# Mutating a minibinder against UPF0102 protein HMPREF0658_1614

The target is the UPF0102 protein HMPREF0658_1614 from Bacteroidales.

Target sequence: MAAHNELGQWGEEKAAEYLIKKGFYIRHRDWKSGHRDIDLVAIDEDSTILLFVEVKTRQTDFYGSPDEAVDREKRKNLLAAAHEYILAYHMGWIEQRFDIISVVGTNDENVKITHIEDAFGILL

Starting minibinder: MKPIDVKVSDDYTLRIYPTKKKGYPAAELIKAEDLEDGPSVLSFRYRRKDDGEYDYEFDEDYDEEIMEEFLDDIKEIAEDIAEDLERRNR

Predicted structure:
């Protein structure tokens, strides 16, 4: 049963591992506020940037960049969820960035990760 | 890397996010009942300046009662942890 849920969970774990190797601390996974969620929330080692990350997982490299289809509705929902996160954790002192991490594959031997930094045009 | 949790009182814990660099550790004050998945009541970043005093950056929408009750304690804990970590990095 390689259900859609299991592939998505695997992809989020790979994305989290990737960010940890880049020196980020994962603050939350699958953070929910109302009907919105954020796949990963991470902070860098020096507390200079807070990442809100959308993880896209596919079994194969079916199409081009995952960010080419950043739905305006999805962008708006993620921005709203990030705002709620900042209020809930009182993190208005930190710069925010919205990233996409694409995970293509089915296991550790065939996985490919693409990290699109600042995918929503939020300044560094 | 991993946050450090320090009890401030029976009802509150300070969670410190240390830094490997001489940069900006961060911290948040969390109610004990909310430690696993709840919100924090205060968050800040801090650093030691060249003159030995600390700068703090808090969110602008802080709760004055929380600040009056806990500010001195959380600063003391945050600074002690930062200095202890600095000694270990030598």
């Amino acid at each position: 049963m390689a259900a859609h849920n299991e592939l998505g969970q695997w992809g989020e774990e790979k994305a989290a591992e990737y960010l940890i190797k880049k020196g980020f601390y994962i603050r939350h996974r699958d953070w929910k506020s109302g009907h919105r969620d954020i796949d990963l929330v991470a902070i860098d080692e020096d507390s200079t940037i807070l990442l809100f990350v959308e993880v896209k997982t596919r079994q194969t490299d079916f199409y081009g960049s995952p960010d080419e289809a950043v739905d305006r509705e999805k962008r708006k929902n993620l921005l709203a969820a990030a705002h709620e996160y900042i209020l809930a954790y009182h993190m208005g002192w930190i710069e925010q960035r919205f990233d996409i991490i694409s995970v293509v594959g089915t296991n550790d031997e065939n996985v490919k990760i693409t990290h699109i930094e600042d995918a929503f045009g939020i300044l560094l | 890397m991993k946050p450090i949790d320090v009890k401030v009182s029976d009802d509150y814990t300070l969670r410190i996010y240390p830094t490997k660099k001489k940069g900006y550790p961060a911290a948040e004050l969390i109610k004990a009942e909310d430690l696993e998945d709840g919100p924090s009541v205060l968050s800040f970043r801090y650093r030691r300046k060249d003159d030995g005093e600390y700068d703090y950056e808090f969110d602008e929408d802080y709760d004055e009662e929380i600040m009056e009750e806990f500010l001195d304690d959380i600063k003391e804990i945050a600074e002690d942890i930062a200095e202890d970590l600095e000694r270990r990095n030598r």

All structures and binding outcomes here are predictions from computer models, and none has been measured.

## I4K

Problem: The binder's Ile4, in its first strand, has no consistent contact with the target. What does a lysine do here?

Solution: I4K is predicted to be tolerated, with no real gain, so the starting design remains the current lead. Lys4 finds no partner either, which probably explains why the added charge matters so little.

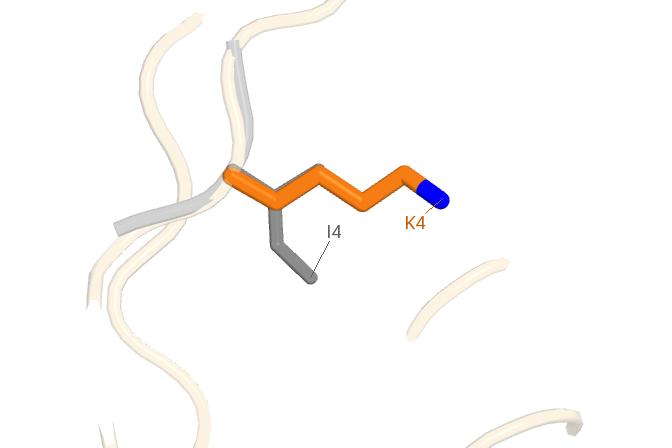
I4K, with the old side chain gray and the new one orange; target residues, blue in close-ups, are too distant to appear here. Here and below, any dashes link polar atoms that lie close in one sampled model; a bond that most other predictions lack is treated as absent in the text.

## G38V

Problem: The backbone of the binder's loop residue Gly38 hydrogen-bonds to target Tyr89. Can valine take its place?

Solution: Predicted affinity falls sharply, and the variant cannot be placed reliably on the target. Glycine can adopt backbone angles that are unfavorable for branched valine, and the loop may need them to reach Tyr89.

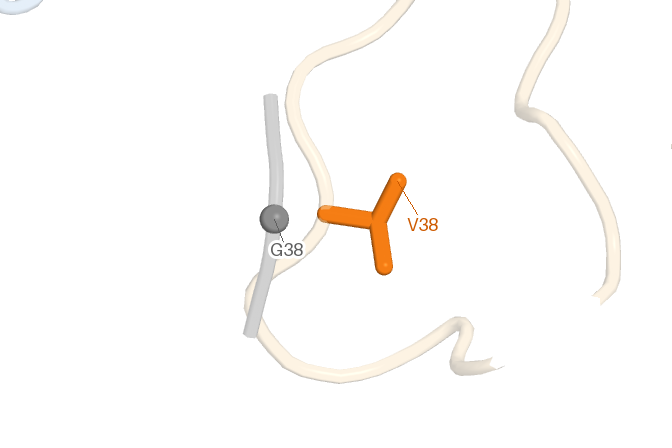
G38V, with no target residue near enough to be drawn.

## T19G

Problem: Thr19, in a binder loop, hydrogen-bonds to target Asp46 and the backbone of target Glu45. What follows from removing its side chain?

Solution: Predicted affinity rises, and T19G becomes the current lead. Gly19 only grazes those residues, but binder Lys20 and Lys21 gain backbone hydrogen bonds to Asp46. Binder Asp61 gains one to target His90, while binder Tyr24 loses one to target Ser47. A more flexible loop plausibly presents its backbone better to the aspartate.

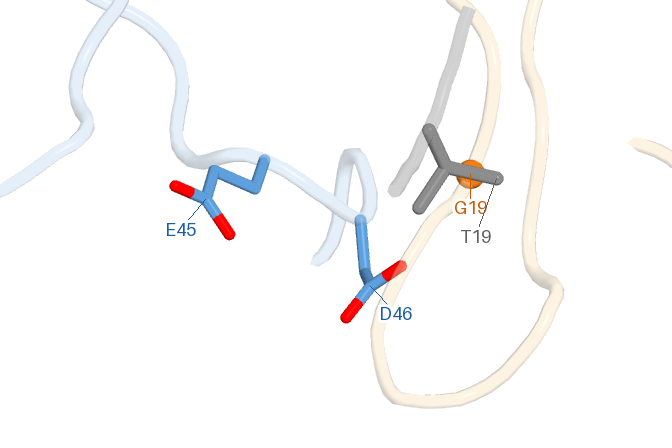
T19G beside target Glu45 and Asp46.

## K20E

Problem: Binder Lys20 now bonds through its backbone to target Asp46. How does reversing its charge affect the design?

Solution: Predicted affinity is about the same, and the current lead keeps lysine. Glu20 retains the bond, rests against target Glu45 and bonds to it backbone to backbone. Binder Lys21 gains a salt bridge to Glu45, and binder Ser40 adds contacts with target Ala88 and Tyr89. These gains may offset the cost of placing an acid beside an acidic loop.

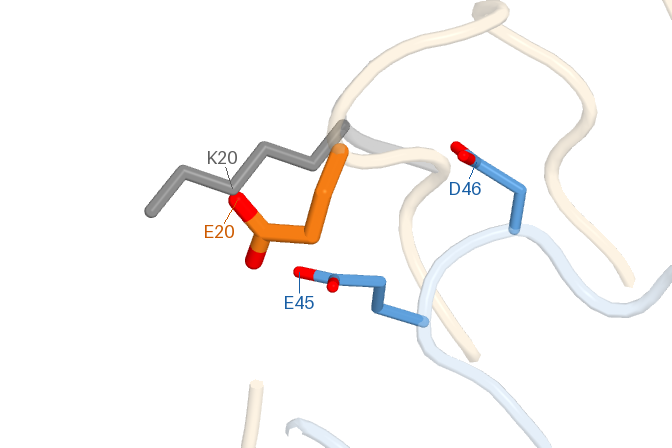
K20E with target Glu45 and Asp46.

## K2E

Problem: Lys2, near the binder's N-terminus, only brushes target Tyr25. What does a glutamate do there?

Solution: K2E is predicted to improve binding and joins T19G in the current lead. Glu2 stays on the margin, but binder Met1 now lies against Tyr25, binder Pro18 makes a backbone hydrogen bond to it, and binder Tyr17 packs against target Arg27. The backbone bonds from binder Lys20 and Lys21 to target Asp46 disappear. The benefit seems indirect, perhaps from a resettling of the N-terminus.

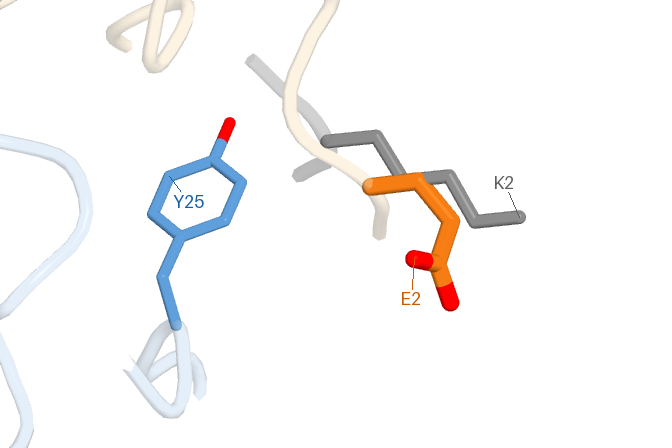
K2E near target Tyr25.

## G23Y

Problem: The binder's Gly23 sits in a loop, just within reach of target Asp46. How does a tyrosine fare?

Solution: G23Y is expected to hurt. The ring finds no lasting partner on the target. Binder Ala26 gains a backbone hydrogen bond to target Ser47, while binder Asp37 loses one to target Tyr89. The loop probably gives up glycine's freedom for little return.

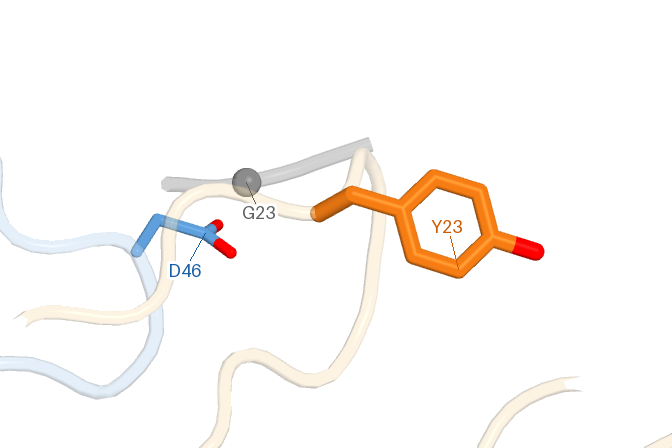
G23Y near target Asp46.

## P39Y

Problem: Pro39, in a binder loop, rests on Ala88 in a target helix. What happens when tyrosine replaces it?

Solution: Predicted affinity is far lower, and no dependable bound arrangement emerges. Tyrosine adds bulk and removes proline's backbone restraint, which may shape the loop that meets target Ala88 and Tyr89.

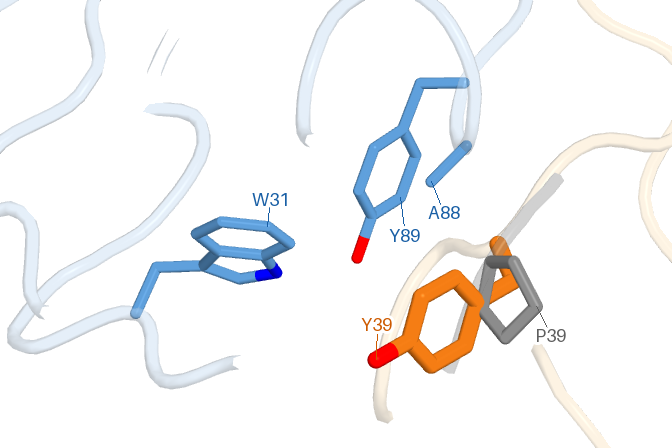
P39Y with target Trp31, Ala88 and Tyr89.

## R45G

Problem: From the binder's fourth strand, Arg45 lies against target Ser47 and Trp93 and hydrogen-bonds to the Ser47 backbone. What is the effect of glycine here?

Solution: R45G is predicted to be severely damaging. Gly45 hardly reaches Trp93, binder Ser43 loses its backbone bond to that residue, and binder Pro3 leaves target Tyr25. New contacts from binder Gly23, Glu57 and Asp59 do not compensate. Arginine likely matters because it combines a long packing surface with a hydrogen-bonding tip.

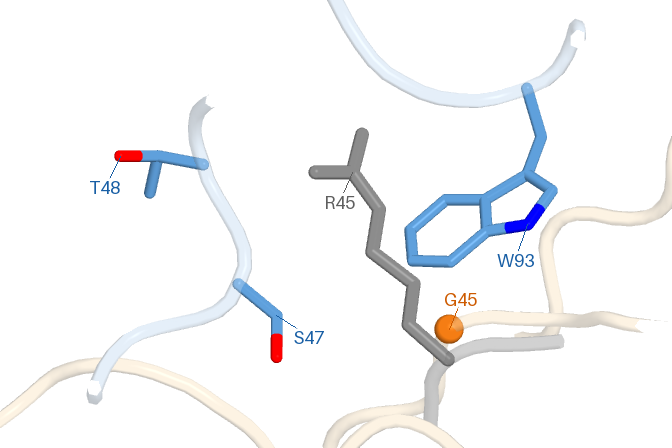
R45G with target Ser47, Thr48 and Trp93.

## S43I

Problem: Binder Ser43, on the same strand, touches target His90 and hydrogen-bonds to target Trp93 through both backbone and side chain. Does isoleucine suit this spot?

Solution: Predicted affinity falls steeply, leaving the binder's position on the target uncertain. Isoleucine has no hydroxyl for the side-chain bond, and its bulk probably obstructs a close approach.

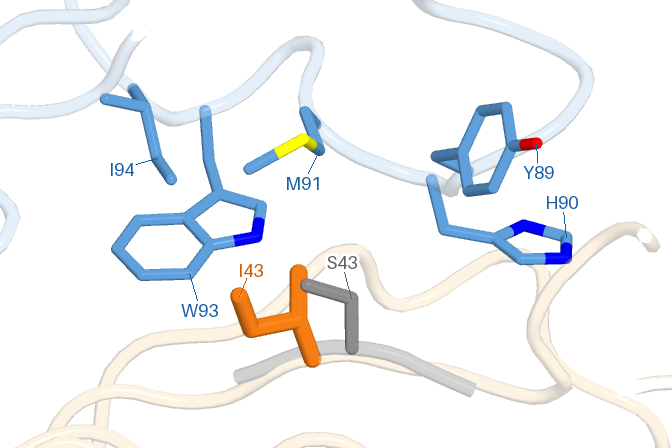
S43I among target Tyr89, His90, Met91, Trp93 and Ile94.

## R45F

Problem: Binder Arg45 spans target Ser47 and Trp93. Can an aromatic phenylalanine do that job?

Solution: R45F is predicted to impair binding greatly, and the model yields no trustworthy complex. A ring could in principle pack against tryptophan, but it cannot donate a hydrogen bond to the Ser47 backbone. Together with R45G, this suggests that arginine's reach and polar tip both count.

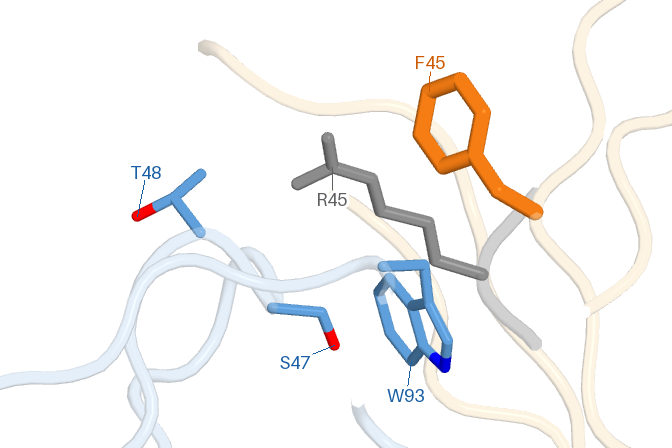
R45F with target Ser47, Thr48 and Trp93.

## A26L

Problem: Ala26, in the binder's third strand, sits against target Trp93. What does the larger hydrophobic side chain of leucine bring?

Solution: Predicted affinity is much lower. Leu26 reaches target Ile43 and Met91 as well as Trp93, and binder Ser43 gains bonds to the target backbone. However, binder Pro3 and Pro18 stop packing against target Tyr25, and binder Asp37 loses its bond to target Tyr89. The extra bulk may shift the binder, trading contacts on both flanks for local packing.

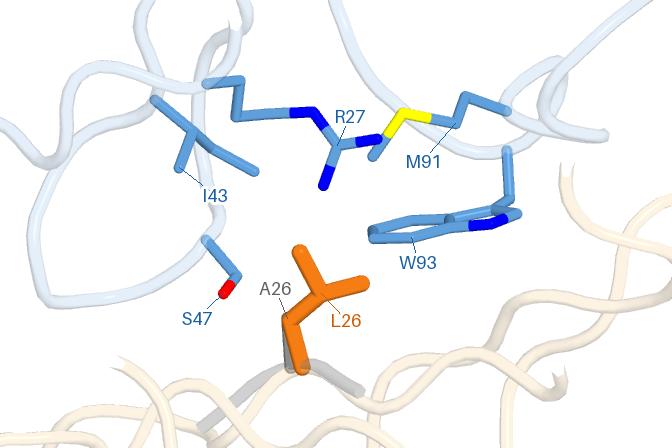
A26L among target Arg27, Ile43, Ser47, Met91 and Trp93.

## P39A

Problem: Binder Pro39 contacts target Ala88. How does a small alanine perform in its place?

Solution: P39A is expected to hurt badly, and the variant has no well-defined placement on the target. Since small and large replacements both fare poorly, the likeliest shared cause is the loss of proline's ring, which restrains the loop and supplies a compact nonpolar surface.

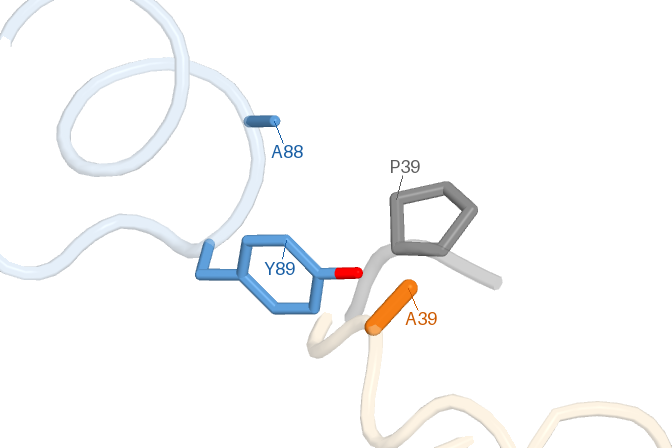
P39A beside target Ala88 and Tyr89.

## P18H

Problem: The binder's loop residue Pro18 leans on target Tyr25 and hydrogen-bonds to it through the backbone. What changes with histidine?

Solution: Predicted affinity falls a long way. His18 keeps no stable contact, binder Tyr17 comes away from target Arg27, and binder Lys20 loses its packing and salt bridge with target Glu45. Proline pairs well with aromatic rings, and here it probably positions its neighbors too.

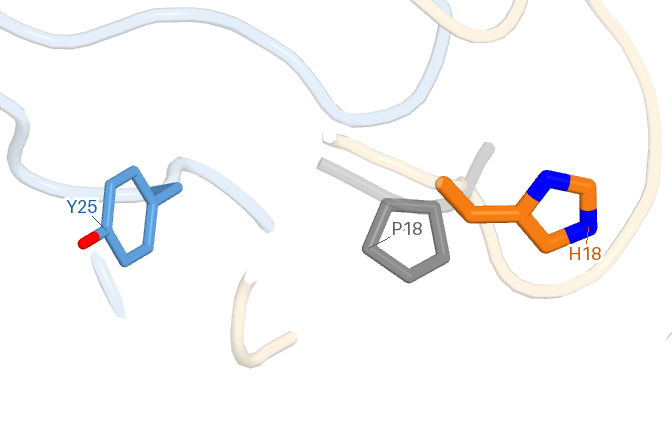
P18H beside target Tyr25.

## S43Y

Problem: Binder Ser43 contacts target His90 and bonds to target Trp93. What if its hydroxyl is carried on a tyrosine ring?

Solution: S43Y is predicted to be damaging. Tyr43 contacts target Ile43, Ser47, Met91, Trp93 and Ile94 and hydrogen-bonds to Ser47, but the bonds to Trp93 are gone. Despite other gains nearby, binder Tyr17, Pro18 and Lys20 lose contacts with target Arg27, Tyr25 and Glu45, respectively. As with isoleucine, a larger residue seems unable to reproduce serine's close fit.

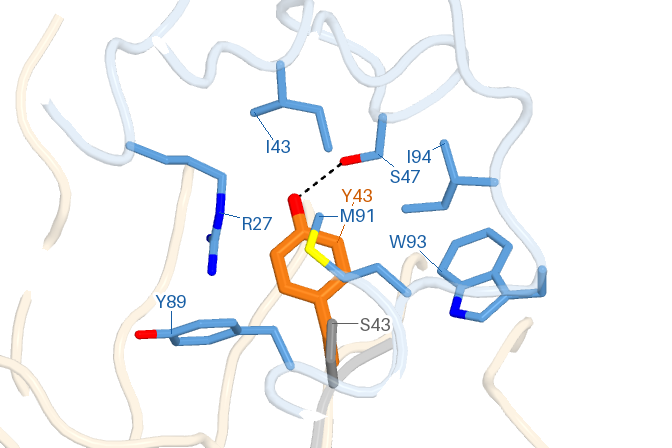
S43Y among target Arg27, Ile43, Ser47, Tyr89, Met91, Trp93 and Ile94.

## M1K

Problem: The binder's Met1 lies against target Gly23, Tyr25 and Glu45. How does lysine compare?

Solution: Predicted affinity is higher, so the current lead now carries M1K, K2E and T19G. Lys1 still packs against Tyr25 and Glu45, and adds a salt bridge to Glu45 and a hydrogen bond to the backbone of target Gly23, although binder Pro3 leaves Tyr25. Lysine's carbon chain apparently stands in for methionine while its amine engages the polar groups nearby.

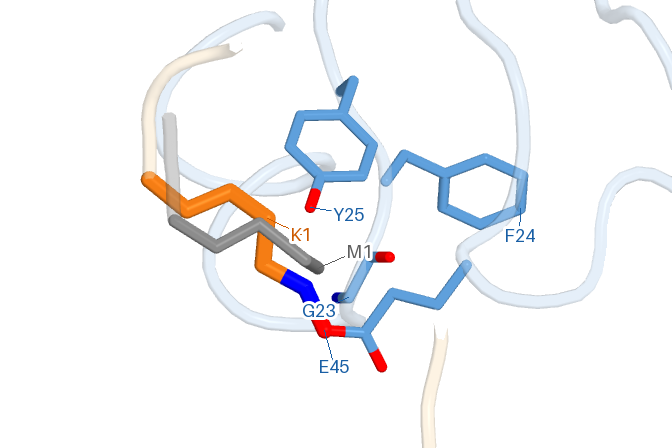
M1K with target Gly23, Phe24, Tyr25 and Glu45.

## E57A

Problem: Glu57, in the binder's fifth strand, makes only glancing contact with target Trp93. Does trimming it to alanine matter?

Solution: E57A is predicted to impair binding. Ala57 skims Trp93 much as glutamate does, and the contacts do not explain the result.

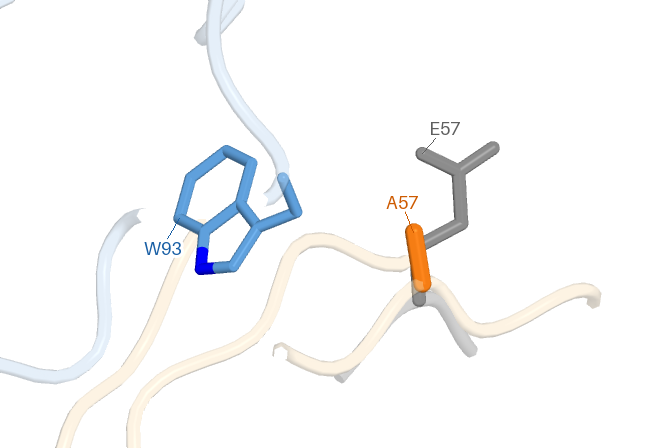
E57A near target Trp93.

## S40T

Problem: The binder's loop residue Ser40 sits against target Tyr89, with a backbone hydrogen bond to target His90. What does threonine's extra methyl group do?

Solution: Predicted affinity falls. Thr40 keeps both contacts and adds hydrogen bonds to the backbones of target Ala88 and Tyr89, but binder Asp59 loses its bond to the backbone of target Gly92. Branching may nudge the surrounding interface out of alignment.

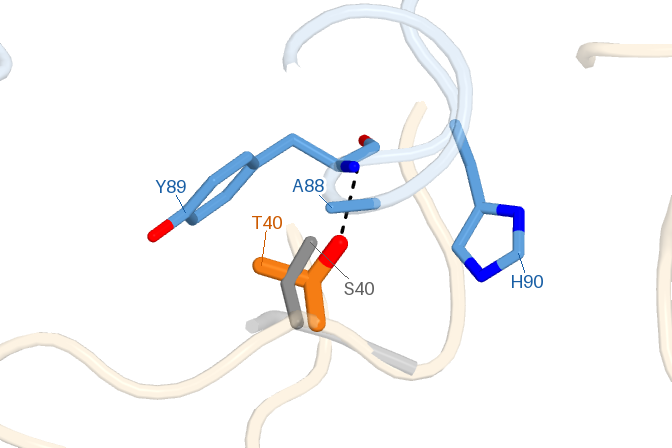
S40T with target Ala88, Tyr89 and His90.

## Y17S

Problem: Tyr17, in the binder's second strand, lies across target Tyr25 and Arg27. Is serine a workable substitute?

Solution: Y17S is predicted to be highly damaging, and the model cannot settle where the variant sits. Serine keeps a hydroxyl but lacks the broad ring, which probably supplies the packing against both target side chains.

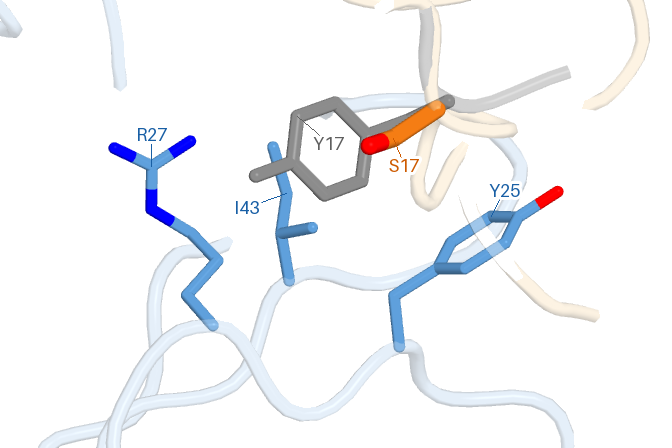
Y17S, laid onto the earlier design's pose, with target Tyr25, Arg27 and Ile43.

## S40V

Problem: Binder Ser40 contacts target Tyr89 and His90. How does a nonpolar valine fare there?

Solution: S40V is expected to hurt. Val40 preserves both contacts, but binder Asp37 and Gly38 lose their backbone bonds to Tyr89, and binder Pro39 leaves target Ala88. A new backbone bond between binder Lys20 and target Glu45 does not make up for this. Threonine and valine both branch next to the backbone, suggesting that this shape suits the loop poorly.

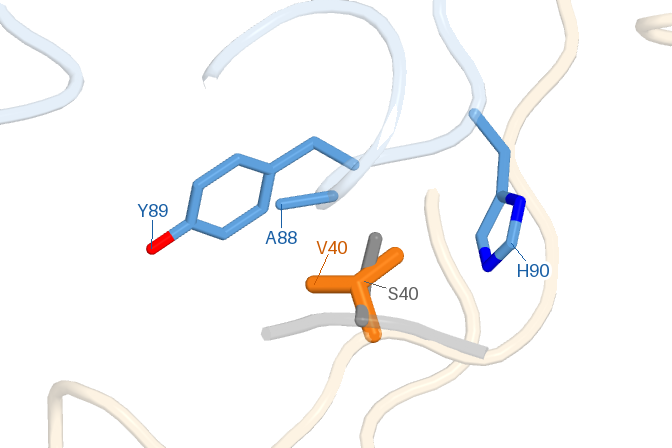
S40V with target Ala88, Tyr89 and His90.

## M1K, K2E and T19G together

The best design carries these three mutations, and its predicted affinity is much higher than that of the starting minibinder.

Final sequence: KEPIDVKVSDDYTLRIYPGKKKGYPAAELIKAEDLEDGPSVLSFRYRRKDDGEYDYEFDEDYDEEIMEEFLDDIKEIAEDIAEDLERRNR

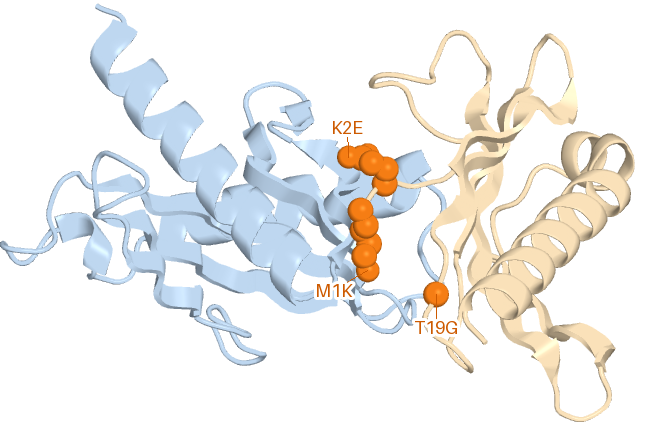
The final complex, with the target pale blue, the binder pale orange and the side chains that differ from the start as orange spheres.

## What this target wants from a binder

At target Tyr25 and Arg27, the predictions favor an aromatic ring at binder position 17 and proline at 18. Binder Glu28 adds a salt bridge to Arg27, though no variant tests it. Beside the target's acidic Glu45 and Asp46, they favor lysine at position 1 and glycine at 19. Glutamate at position 2 appears to help indirectly.

Around target Trp93, the models prefer a small alanine at binder position 26, a small hydrogen-bonding serine at 43, and an arginine at 45 that also reaches target Ser47. Glutamate is favored over alanine at 57, for unclear reasons. Along target Ala88, Tyr89 and His90, they favor the binder loop of Gly38, Pro39 and an unbranched Ser40.

The predictions argue against adding bulk at binder positions 23, 26, 38 and 43, replacing the prolines at 18 and 39, or stripping the large side chains from 17 and 45. Extra local contacts are a poor guide by themselves, since several variants gain them while losing contacts elsewhere and end with lower predicted affinity.